# Reading an antibody interface on a helix-turn-helix protein

How does an antibody grip a surface where charged and oily side chains sit side by side? Charges pay a price for leaving water unless they find partners, while nonpolar groups need a close fit. This site, on a DNA-binding helix-turn-helix protein from Providencia, poses both problems across its helices and loops.

Target: MNNNHTISEIIGHKIKFIRERKKLPLQEVADAVGIDEMQQIRYEKGQSRIPIDKLKQYADYFGINMVTFFIFTEVEKKKIREHVKKTEKFIS

Starting antibody Fv: VH: QVKLVESGGGVVQPGRSLRLSCEASGFTSNNSAMHWVRQAPGKGLEWVAVIFLLSGKTYYADSVKGRFTISRDNSKNTVFMQMDSLRAEDTAVYYCHRTSPFLRQPLDYWGQGTLVTVSS VL: DIQMTQSPSTLSASVGDRVTITCRASQFISIYLAWYQQKPGKAPKLLIYKASTLQSGVPSRFSGSGSETHFTLTISSLQPDDVATYYCQEYRYRPSTFGQGTKVEIK

Here is the predicted structure of the unmutated complex.
Amino acid sequence: MNNNHTISEIIGHKIKFIRERKKLPLQEVADAVGIDEMQQIRYEKGQSRIPIDKLKQYADYFGINMVTFFIFTEVEKKKIREHVKKTEKFIS
Amino acid sequence: QVKLVESGGGVVQPGRSLRLSCEASGFTSNNSAMHWVRQAPGKGLEWVAVIFLLSGKTYYADSVKGRFTISRDNSKNTVFMQMDSLRAEDTAVYYCHRTSPFLRQPLDYWGQGTLVTVSS
Amino acid sequence: DIQMTQSPSTLSASVGDRVTITCRASQFISIYLAWYQQKPGKAPKLLIYKASTLQSGVPSRFSGSGSETHFTLTISSLQPDDVATYYCQEYRYRPSTFGQGTKVEIK
């Protein structure tokens, strides 16, 4: 079941992009939101689901509105639609 | 404007305790880190401890681990350092140092320092 | 723990001279190095972060370079106001580590 991993991957990549654009070390961002460096890597790669409270902490740390994480590009929207299709059952 | 003020320094005998405070004013955000940095008389800077104000996560230098405890009260804009089992080598001016690693203009604010003297 | 080795310990130069201070890390710290200036009786002041980014309000005669393990602070034309002790600090890791300091004097 890949219920939230597509969205987790998209949001994780956004977090990585912001960190890299600001040239912040992994440990600095991890410390700010209270996790270890390995967990930061897992979130950035979408290998773990990000709790809502943690996503809020990322937003506060970066000084952005949390809604920004959910503004998807057309490529990202397409990925989400394909994921939804895969999980739907055919029922008449 | 923005200001950091340390307090709680003094003269104590070895084995005793002190509690340092660092009160911040003019800051409205908890997305920064608060460090303690010390400087023994005539010596260089030594990093001691940090608390990340948003998460509460802490780290310590090996020389103080197990003896010093950094904490925060965000409602009072204050960071504390409890210093137990003080030793002569802990004698130093203790600065609080507030940083934010992001943005075009990262925060770099220091207090005036508070002197801790540990002697018989 | 990481060790930060700073050289020279003391540097004496004339006004207008180019001054270079070096800092070496015992392990790779990427670009996560800062330089601070401290004048007697005062708290330190950040000059440079991310190895080469000049802090706002710092004169342009200050510059930083390096990455990985070798870093330099350069003052292109030494001024009387630059008499101070200079420290590097790695902030890649916890615990963080300062160098031993370099005292800059004018002849």

All structures and binding changes here come from computational prediction, not laboratory measurement. HC and LC mark the antibody's heavy and light chains, numbered sequentially along each; unlabelled residues belong to the target. Each mutant is compared with the parent, the best design so far.

## HC p.Tyr59Lys and HC p.Leu103Ile

Q: What follows from a lysine in CDR-H2 plus a leucine isomer in CDR-H3?

A: Predicted binding is weaker. HC Tyr59 hydrogen-bonds to Gln27 and Asp31, whereas HC Leu103 has no consistent contact. The mutant cannot be placed reliably on the target. Losing the tyrosine is a plausible cause, but the substitutions are not separated.

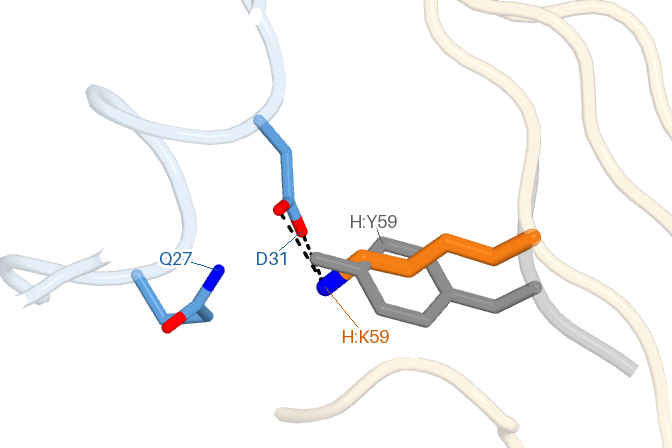
HC p.Tyr59Lys near Gln27 and Asp31, with the old side chain gray, the new one orange and target residues blue. Throughout, dashed lines are the polar contacts of just the one model drawn; the text goes by what most predictions agree on, which may be fewer bonds.

## HC p.Phe102Tyr and LC p.Arg92Glu

Q: What about adding a hydroxyl in CDR-H3 while reversing a charge in CDR-L3?

A: The pair is predicted to diminish binding greatly. In the parent, HC Phe102 rests against Lys22 and Leu24, and LC Arg92 forms a salt bridge with Glu37. No dependable complex emerges. Glutamate could repel Glu37, and the hydroxyl could be awkward to bury.

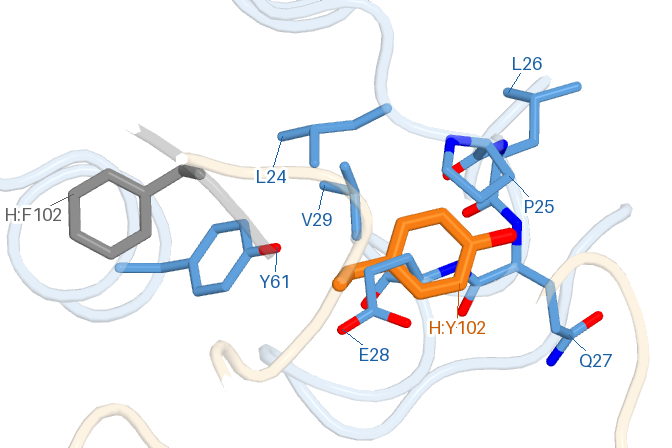
HC p.Phe102Tyr overlaid on the parent's pose, near Leu24, Glu28 and Tyr61.

## HC p.Ser55Arg

Q: How does arginine fare in place of this CDR-H2 serine?

A: Predicted binding is much weaker. HC Ser55 hydrogen-bonds to the Asp31 backbone and touches Val33. The mutant's placement is uncertain, but so long a side chain may not fit this close to the helix.

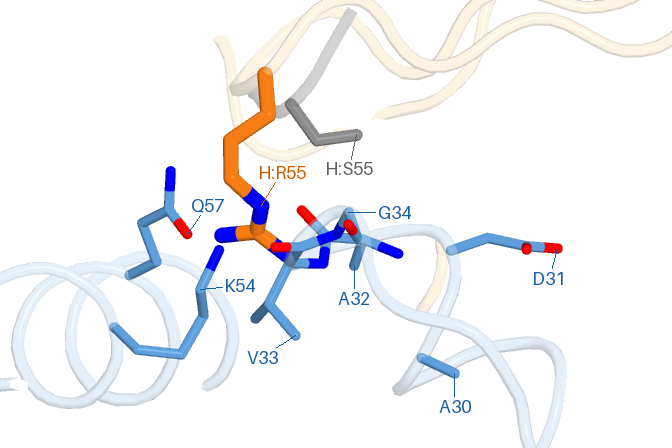
HC p.Ser55Arg overlaid on the parent's pose, near Asp31, Val33 and Gln57.

## HC p.Phe102Ile

Q: What happens when a CDR-H3 ring becomes a branched aliphatic side chain?

A: This is predicted to boost binding, and the mutant becomes the parent. Phenylalanine lies against Lys22 and Leu24, while isoleucine only grazes Lys22, so the contacts do not explain the gain.

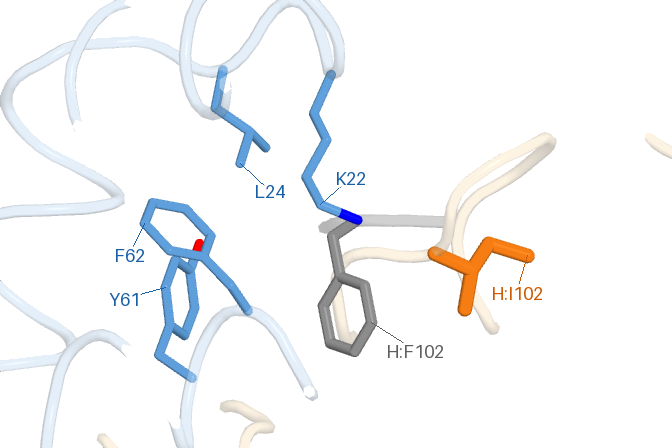
HC p.Phe102Ile among Lys22, Leu24, Tyr61 and Phe62.

## LC p.Tyr32Ile

Q: And a similar exchange in CDR-L1?

A: Predicted binding is far weaker. LC Tyr32 covers Leu24 and Pro25, but isoleucine reaches only Pro25. A broad ring probably spans this nonpolar stretch of loop better.

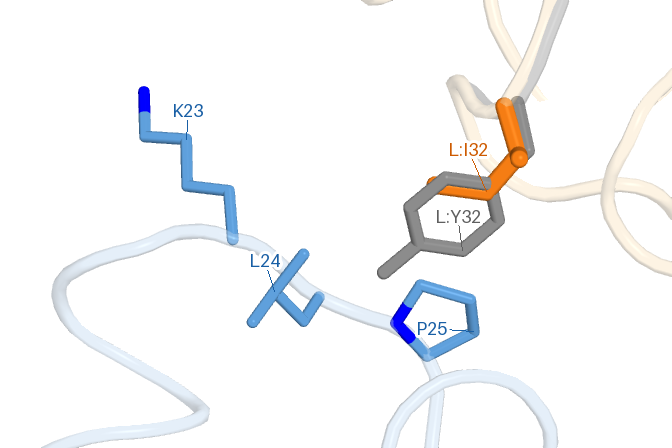
LC p.Tyr32Ile beside Lys23, Leu24 and Pro25.

## HC p.Lys57Tyr

Q: What does trading a CDR-H2 charge for a ring do?

A: It is predicted to diminish binding sharply. HC Lys57 forms a salt bridge with Asp31, touches Gly34 and hydrogen-bonds to the Ile35 backbone. Tyrosine lies against Gly34 and Ile35 and bonds to the Gly34 backbone, but cannot replace the charge pairing. LC Tyr32 also loses Leu24 and LC Lys50 loses Lys23, suggesting a wider shift.

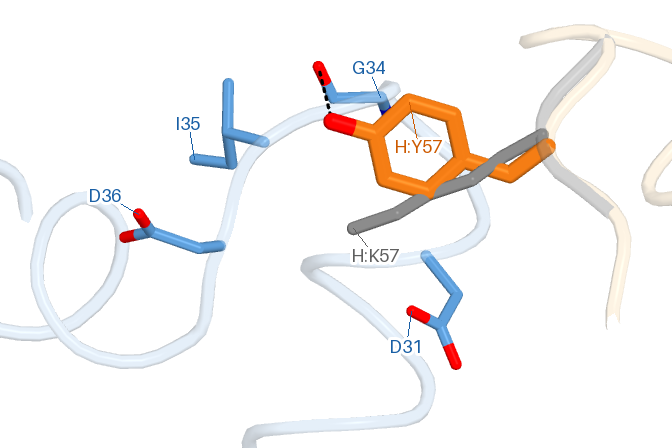
HC p.Lys57Tyr near Asp31, Gly34 and Ile35.

## HC p.Ser55Arg

Q: How does this substitution behave on the current parent?

A: Predicted binding is again much weaker. This time a pose is available: arginine touches Val33 and Gln57, lacks serine's bond to the Asp31 backbone and gains no salt bridge. Its bulk and unpaired charge may be the burden.

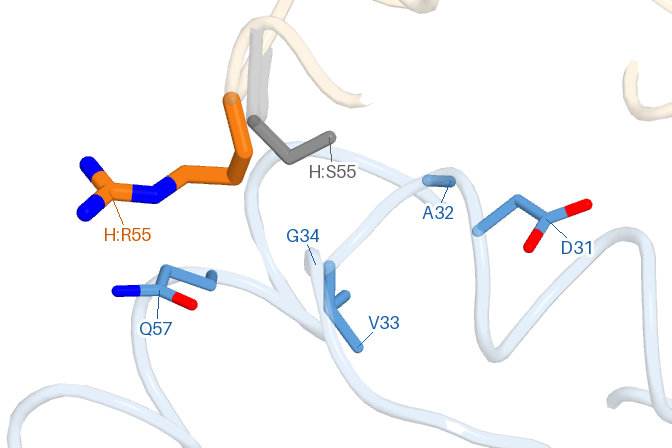
HC p.Ser55Arg near Asp31, Val33 and Gln57.

## HC p.Pro101Ile and LC p.Arg94Asn

Q: What comes of replacing a CDR-H3 proline and a CDR-L3 arginine together?

A: The combination is predicted to diminish binding greatly. HC Pro101 nestles against Leu24 and Tyr61, and LC Arg94 forms salt bridges with Glu28 and Asp31. The mutant has no reliable pose. Altered loop shape, lost charge or both could be responsible.

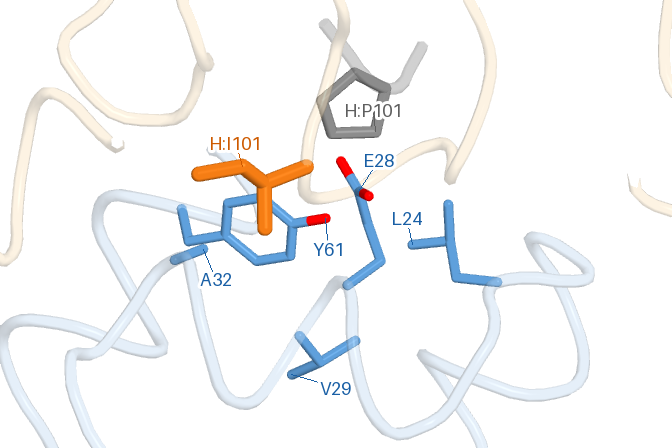
HC p.Pro101Ile overlaid on the parent's pose, near Leu24, Glu28 and Tyr61.

## LC p.Arg94Ser

Q: What if only that arginine changes, to serine?

A: Predicted binding is far weaker. Serine is too short and lacks the charge to bridge Glu28 and Asp31, and the complex becomes uncertain. This points to the arginine as an anchor, whose loss might also account for the preceding result.

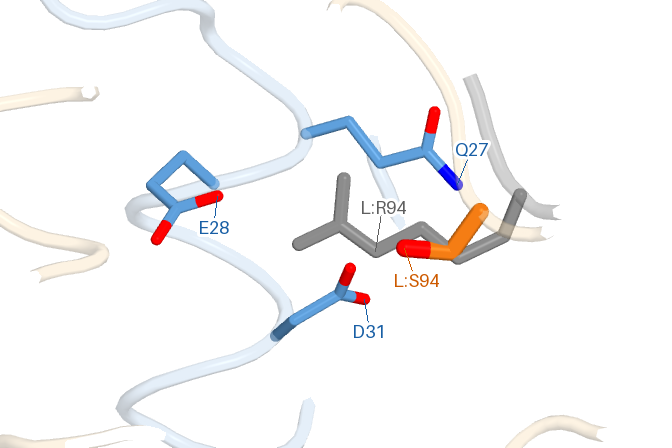
LC p.Arg94Ser overlaid on the parent's pose, near Gln27, Glu28 and Asp31.

## HC p.Leu54Tyr

Q: How does a larger, more polar residue do at this CDR-H2 position?

A: It is predicted to diminish binding. HC Leu54 fits against Gln57, Asp60 and Tyr61. Tyrosine keeps Gln57 and Asp60 and hydrogen-bonds to the latter, but loses Tyr61. The new bond apparently does not repay the lost nonpolar contact.

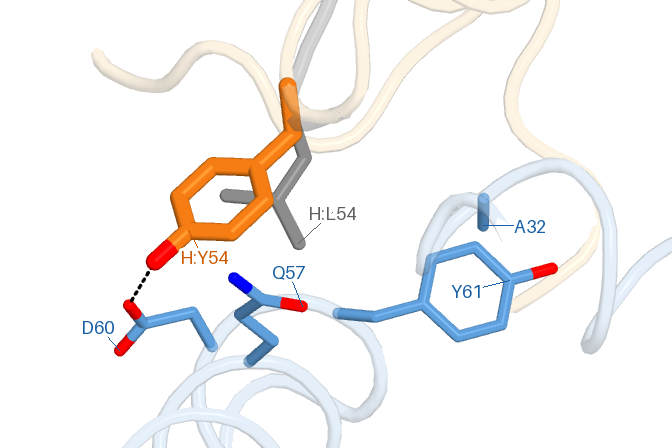
HC p.Leu54Tyr near Gln57, Asp60 and Tyr61.

## LC p.Ile29Val and LC p.Tyr93Pro

Q: What about trimming a CDR-L1 side chain while putting proline into CDR-L3?

A: Predicted binding is much weaker. LC Ile29 has no persistent target contact and LC Tyr93 merely brushes Gln27, yet the mutant finds no convincing pose. Direct contacts offer little explanation.

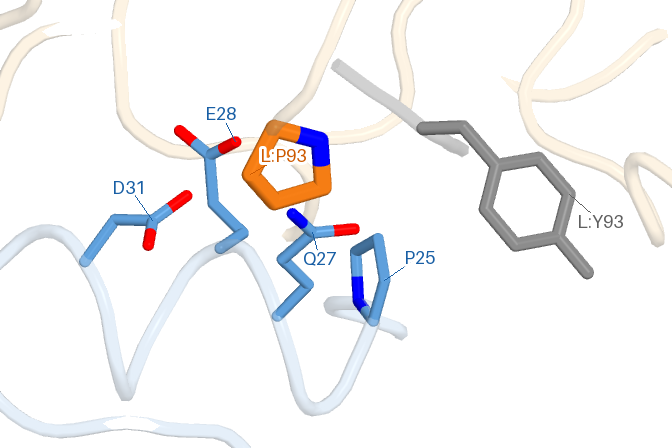
LC p.Tyr93Pro overlaid on the parent's pose, near Pro25, Gln27 and Glu28.

## LC p.Tyr93Pro

Q: What does the proline do alone?

A: It too is predicted to diminish binding greatly, again without a trustworthy pose, so the valine is not needed for the loss. Proline restricts the backbone and may misplace neighbouring LC Arg94, which would matter more than the faint touch on Gln27.

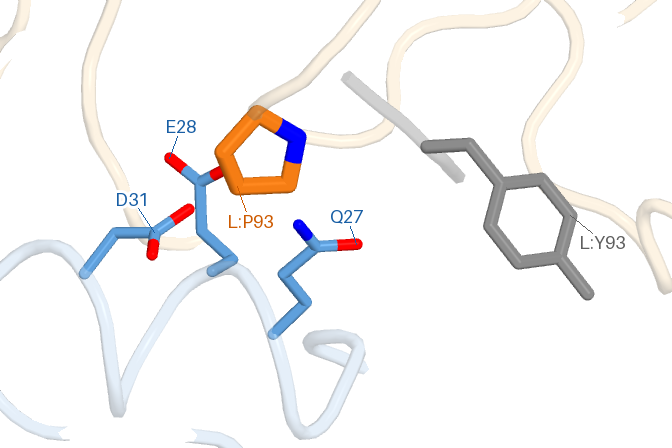
LC p.Tyr93Pro overlaid on the parent's pose, near Gln27, Glu28 and Asp31.

## HC p.Tyr59Asp and LC p.Arg94Gln

Q: What follows from an acid in CDR-H2 and an amide in CDR-L3?

A: Predicted binding is far weaker. In the parent, HC Tyr59 hydrogen-bonds to Asp31, and LC Arg94 pairs with Asp31 and Glu28. The mutant cannot be positioned with confidence. Removing a positive charge and adding a negative one probably suits this acidic patch poorly, though each substitution's share is unknown.

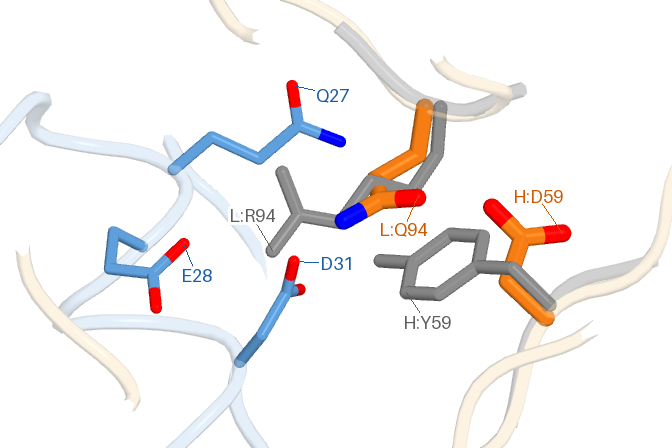
HC p.Tyr59Asp and LC p.Arg94Gln overlaid on the parent's pose, near Gln27, Glu28 and Asp31.

## HC p.Ser55Ala and LC p.Thr53Ser

Q: What happens when side chains in CDR-H2 and CDR-L2 both shrink?

A: Predicted binding is stronger, and both substitutions pass into the parent. HC Ala55 keeps the Val33 contact while giving up serine's bond to the Asp31 backbone. LC position 53 stays out of regular contact, but LC Lys50 gains a hydrogen bond to the Lys22 backbone. Neither substitution can be credited alone, although small size seems to matter more than the hydroxyl at HC position 55.

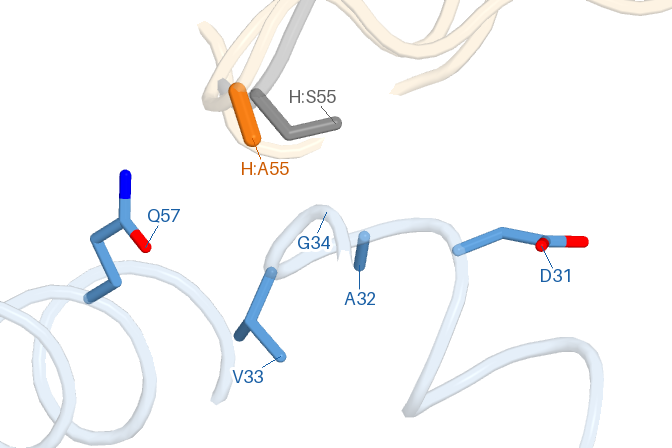
HC p.Ser55Ala near Asp31, Ala32 and Val33.

## HC p.Phe52Leu

Q: How does leucine compare with phenylalanine in CDR-H2?

A: It is predicted to diminish binding sharply. The ring covers Asp31 and Ala32; leucine retains only Asp31. HC Lys57 also loses its hold on Gly34 and Ile35, and HC Pro101 shifts from Leu24 to Tyr61. The ring may help seat its neighbours.

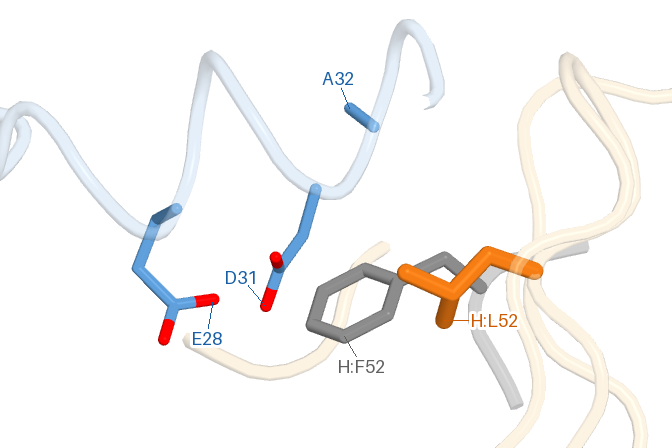
HC p.Phe52Leu beside Glu28, Asp31 and Ala32.

## LC p.Arg92Gly

Q: What if this CDR-L3 side chain is removed altogether?

A: Predicted binding is essentially unchanged, and the parent is retained. In this parent, LC Arg92 lacks its earlier Glu37 salt bridge and only skims Gln27, as glycine does. There seems to be little to lose.

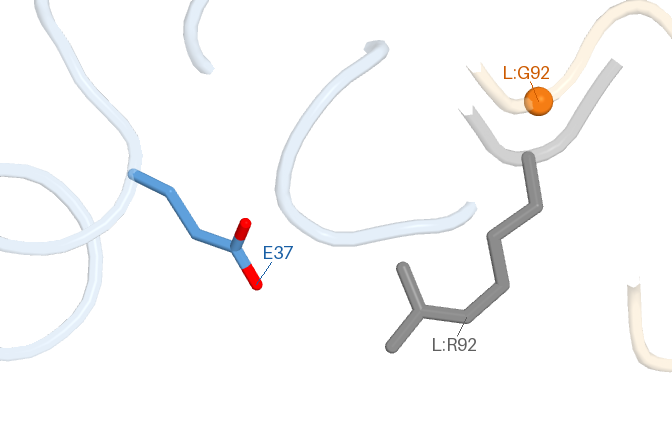
LC p.Arg92Gly, shown with Glu37.

## HC p.Gln105Pro

Q: What does proline do at this point in CDR-H3?

A: It is predicted to boost binding, making this mutant the parent. Neither glutamine nor proline keeps contact with the target, although LC Arg92 regains its Glu37 salt bridge. Proline may steady the loop in a useful shape, but that is an inference.

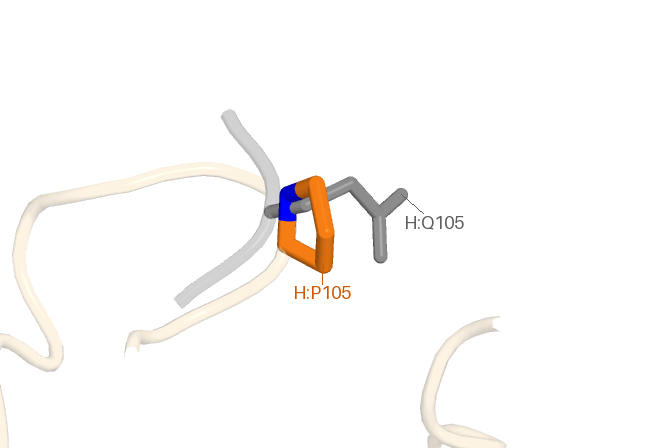
HC p.Gln105Pro, with no target residue close enough to draw.

## HC p.Ile102Tyr

Q: How does a ring fare on returning to this CDR-H3 position?

A: Predicted binding is weaker. HC Ile102 now sits against Lys22, Leu24, Tyr61 and Phe62. Tyrosine loses Leu24, and a new hydrogen bond from HC Asn31 to the Asp60 backbone does not make up the difference. A compact aliphatic group seems to suit this patch better than either ring.

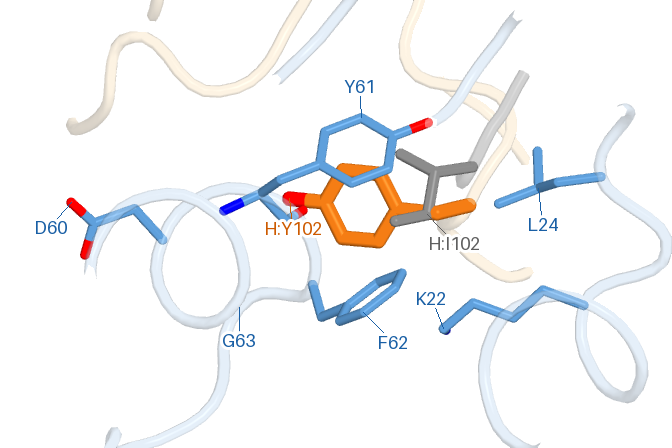
HC p.Ile102Tyr among Lys22, Leu24, Tyr61 and Phe62.

## What the target wants

The best design carries HC p.Ser55Ala, HC p.Phe102Ile, HC p.Gln105Pro and LC p.Thr53Ser. Its modelled interface is confident, and its predicted binding is much stronger than that of the starting antibody.

Final Fv: VH: QVKLVESGGGVVQPGRSLRLSCEASGFTSNNSAMHWVRQAPGKGLEWVAVIFLLAGKTYYADSVKGRFTISRDNSKNTVFMQMDSLRAEDTAVYYCHRTSPILRPPLDYWGQGTLVTVSS VL: DIQMTQSPSTLSASVGDRVTITCRASQFISIYLAWYQQKPGKAPKLLIYKASSLQSGVPSRFSGSGSETHFTLTISSLQPDDVATYYCQEYRYRPSTFGQGTKVEIK

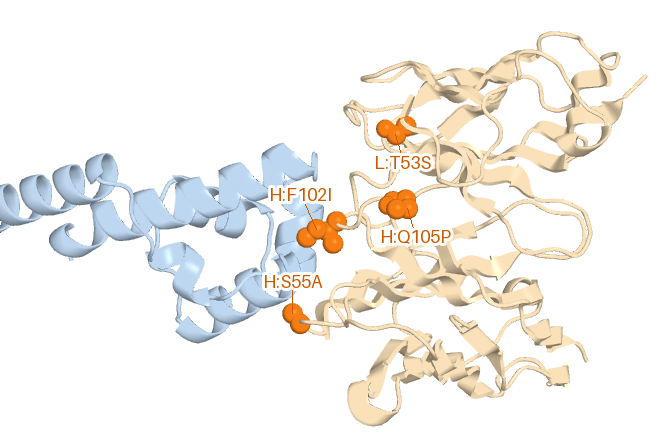
The final complex, with the target pale blue, the antibody pale orange and the changed side chains as orange spheres.

Around Glu28 and Asp31, the predictions favor long, positive side chains at LC Arg94 and HC Lys57, with HC Tyr59 supplying hydrogen bonds. LC Arg92 appears more dispensable.

For nonpolar contacts, they favor matching shape to place: rings at HC Phe52 over Ala32 and LC Tyr32 over Leu24 and Pro25, but aliphatic groups at HC Leu54 beside Tyr61 and HC Ile102 between Leu24 and Phe62. They also favor a small residue at HC position 55 and proline at HC position 105.

They argue against neutralizing the charged anchors, crowding HC position 55, putting proline at LC position 93, or trading close nonpolar packing for an extra hydrogen bond.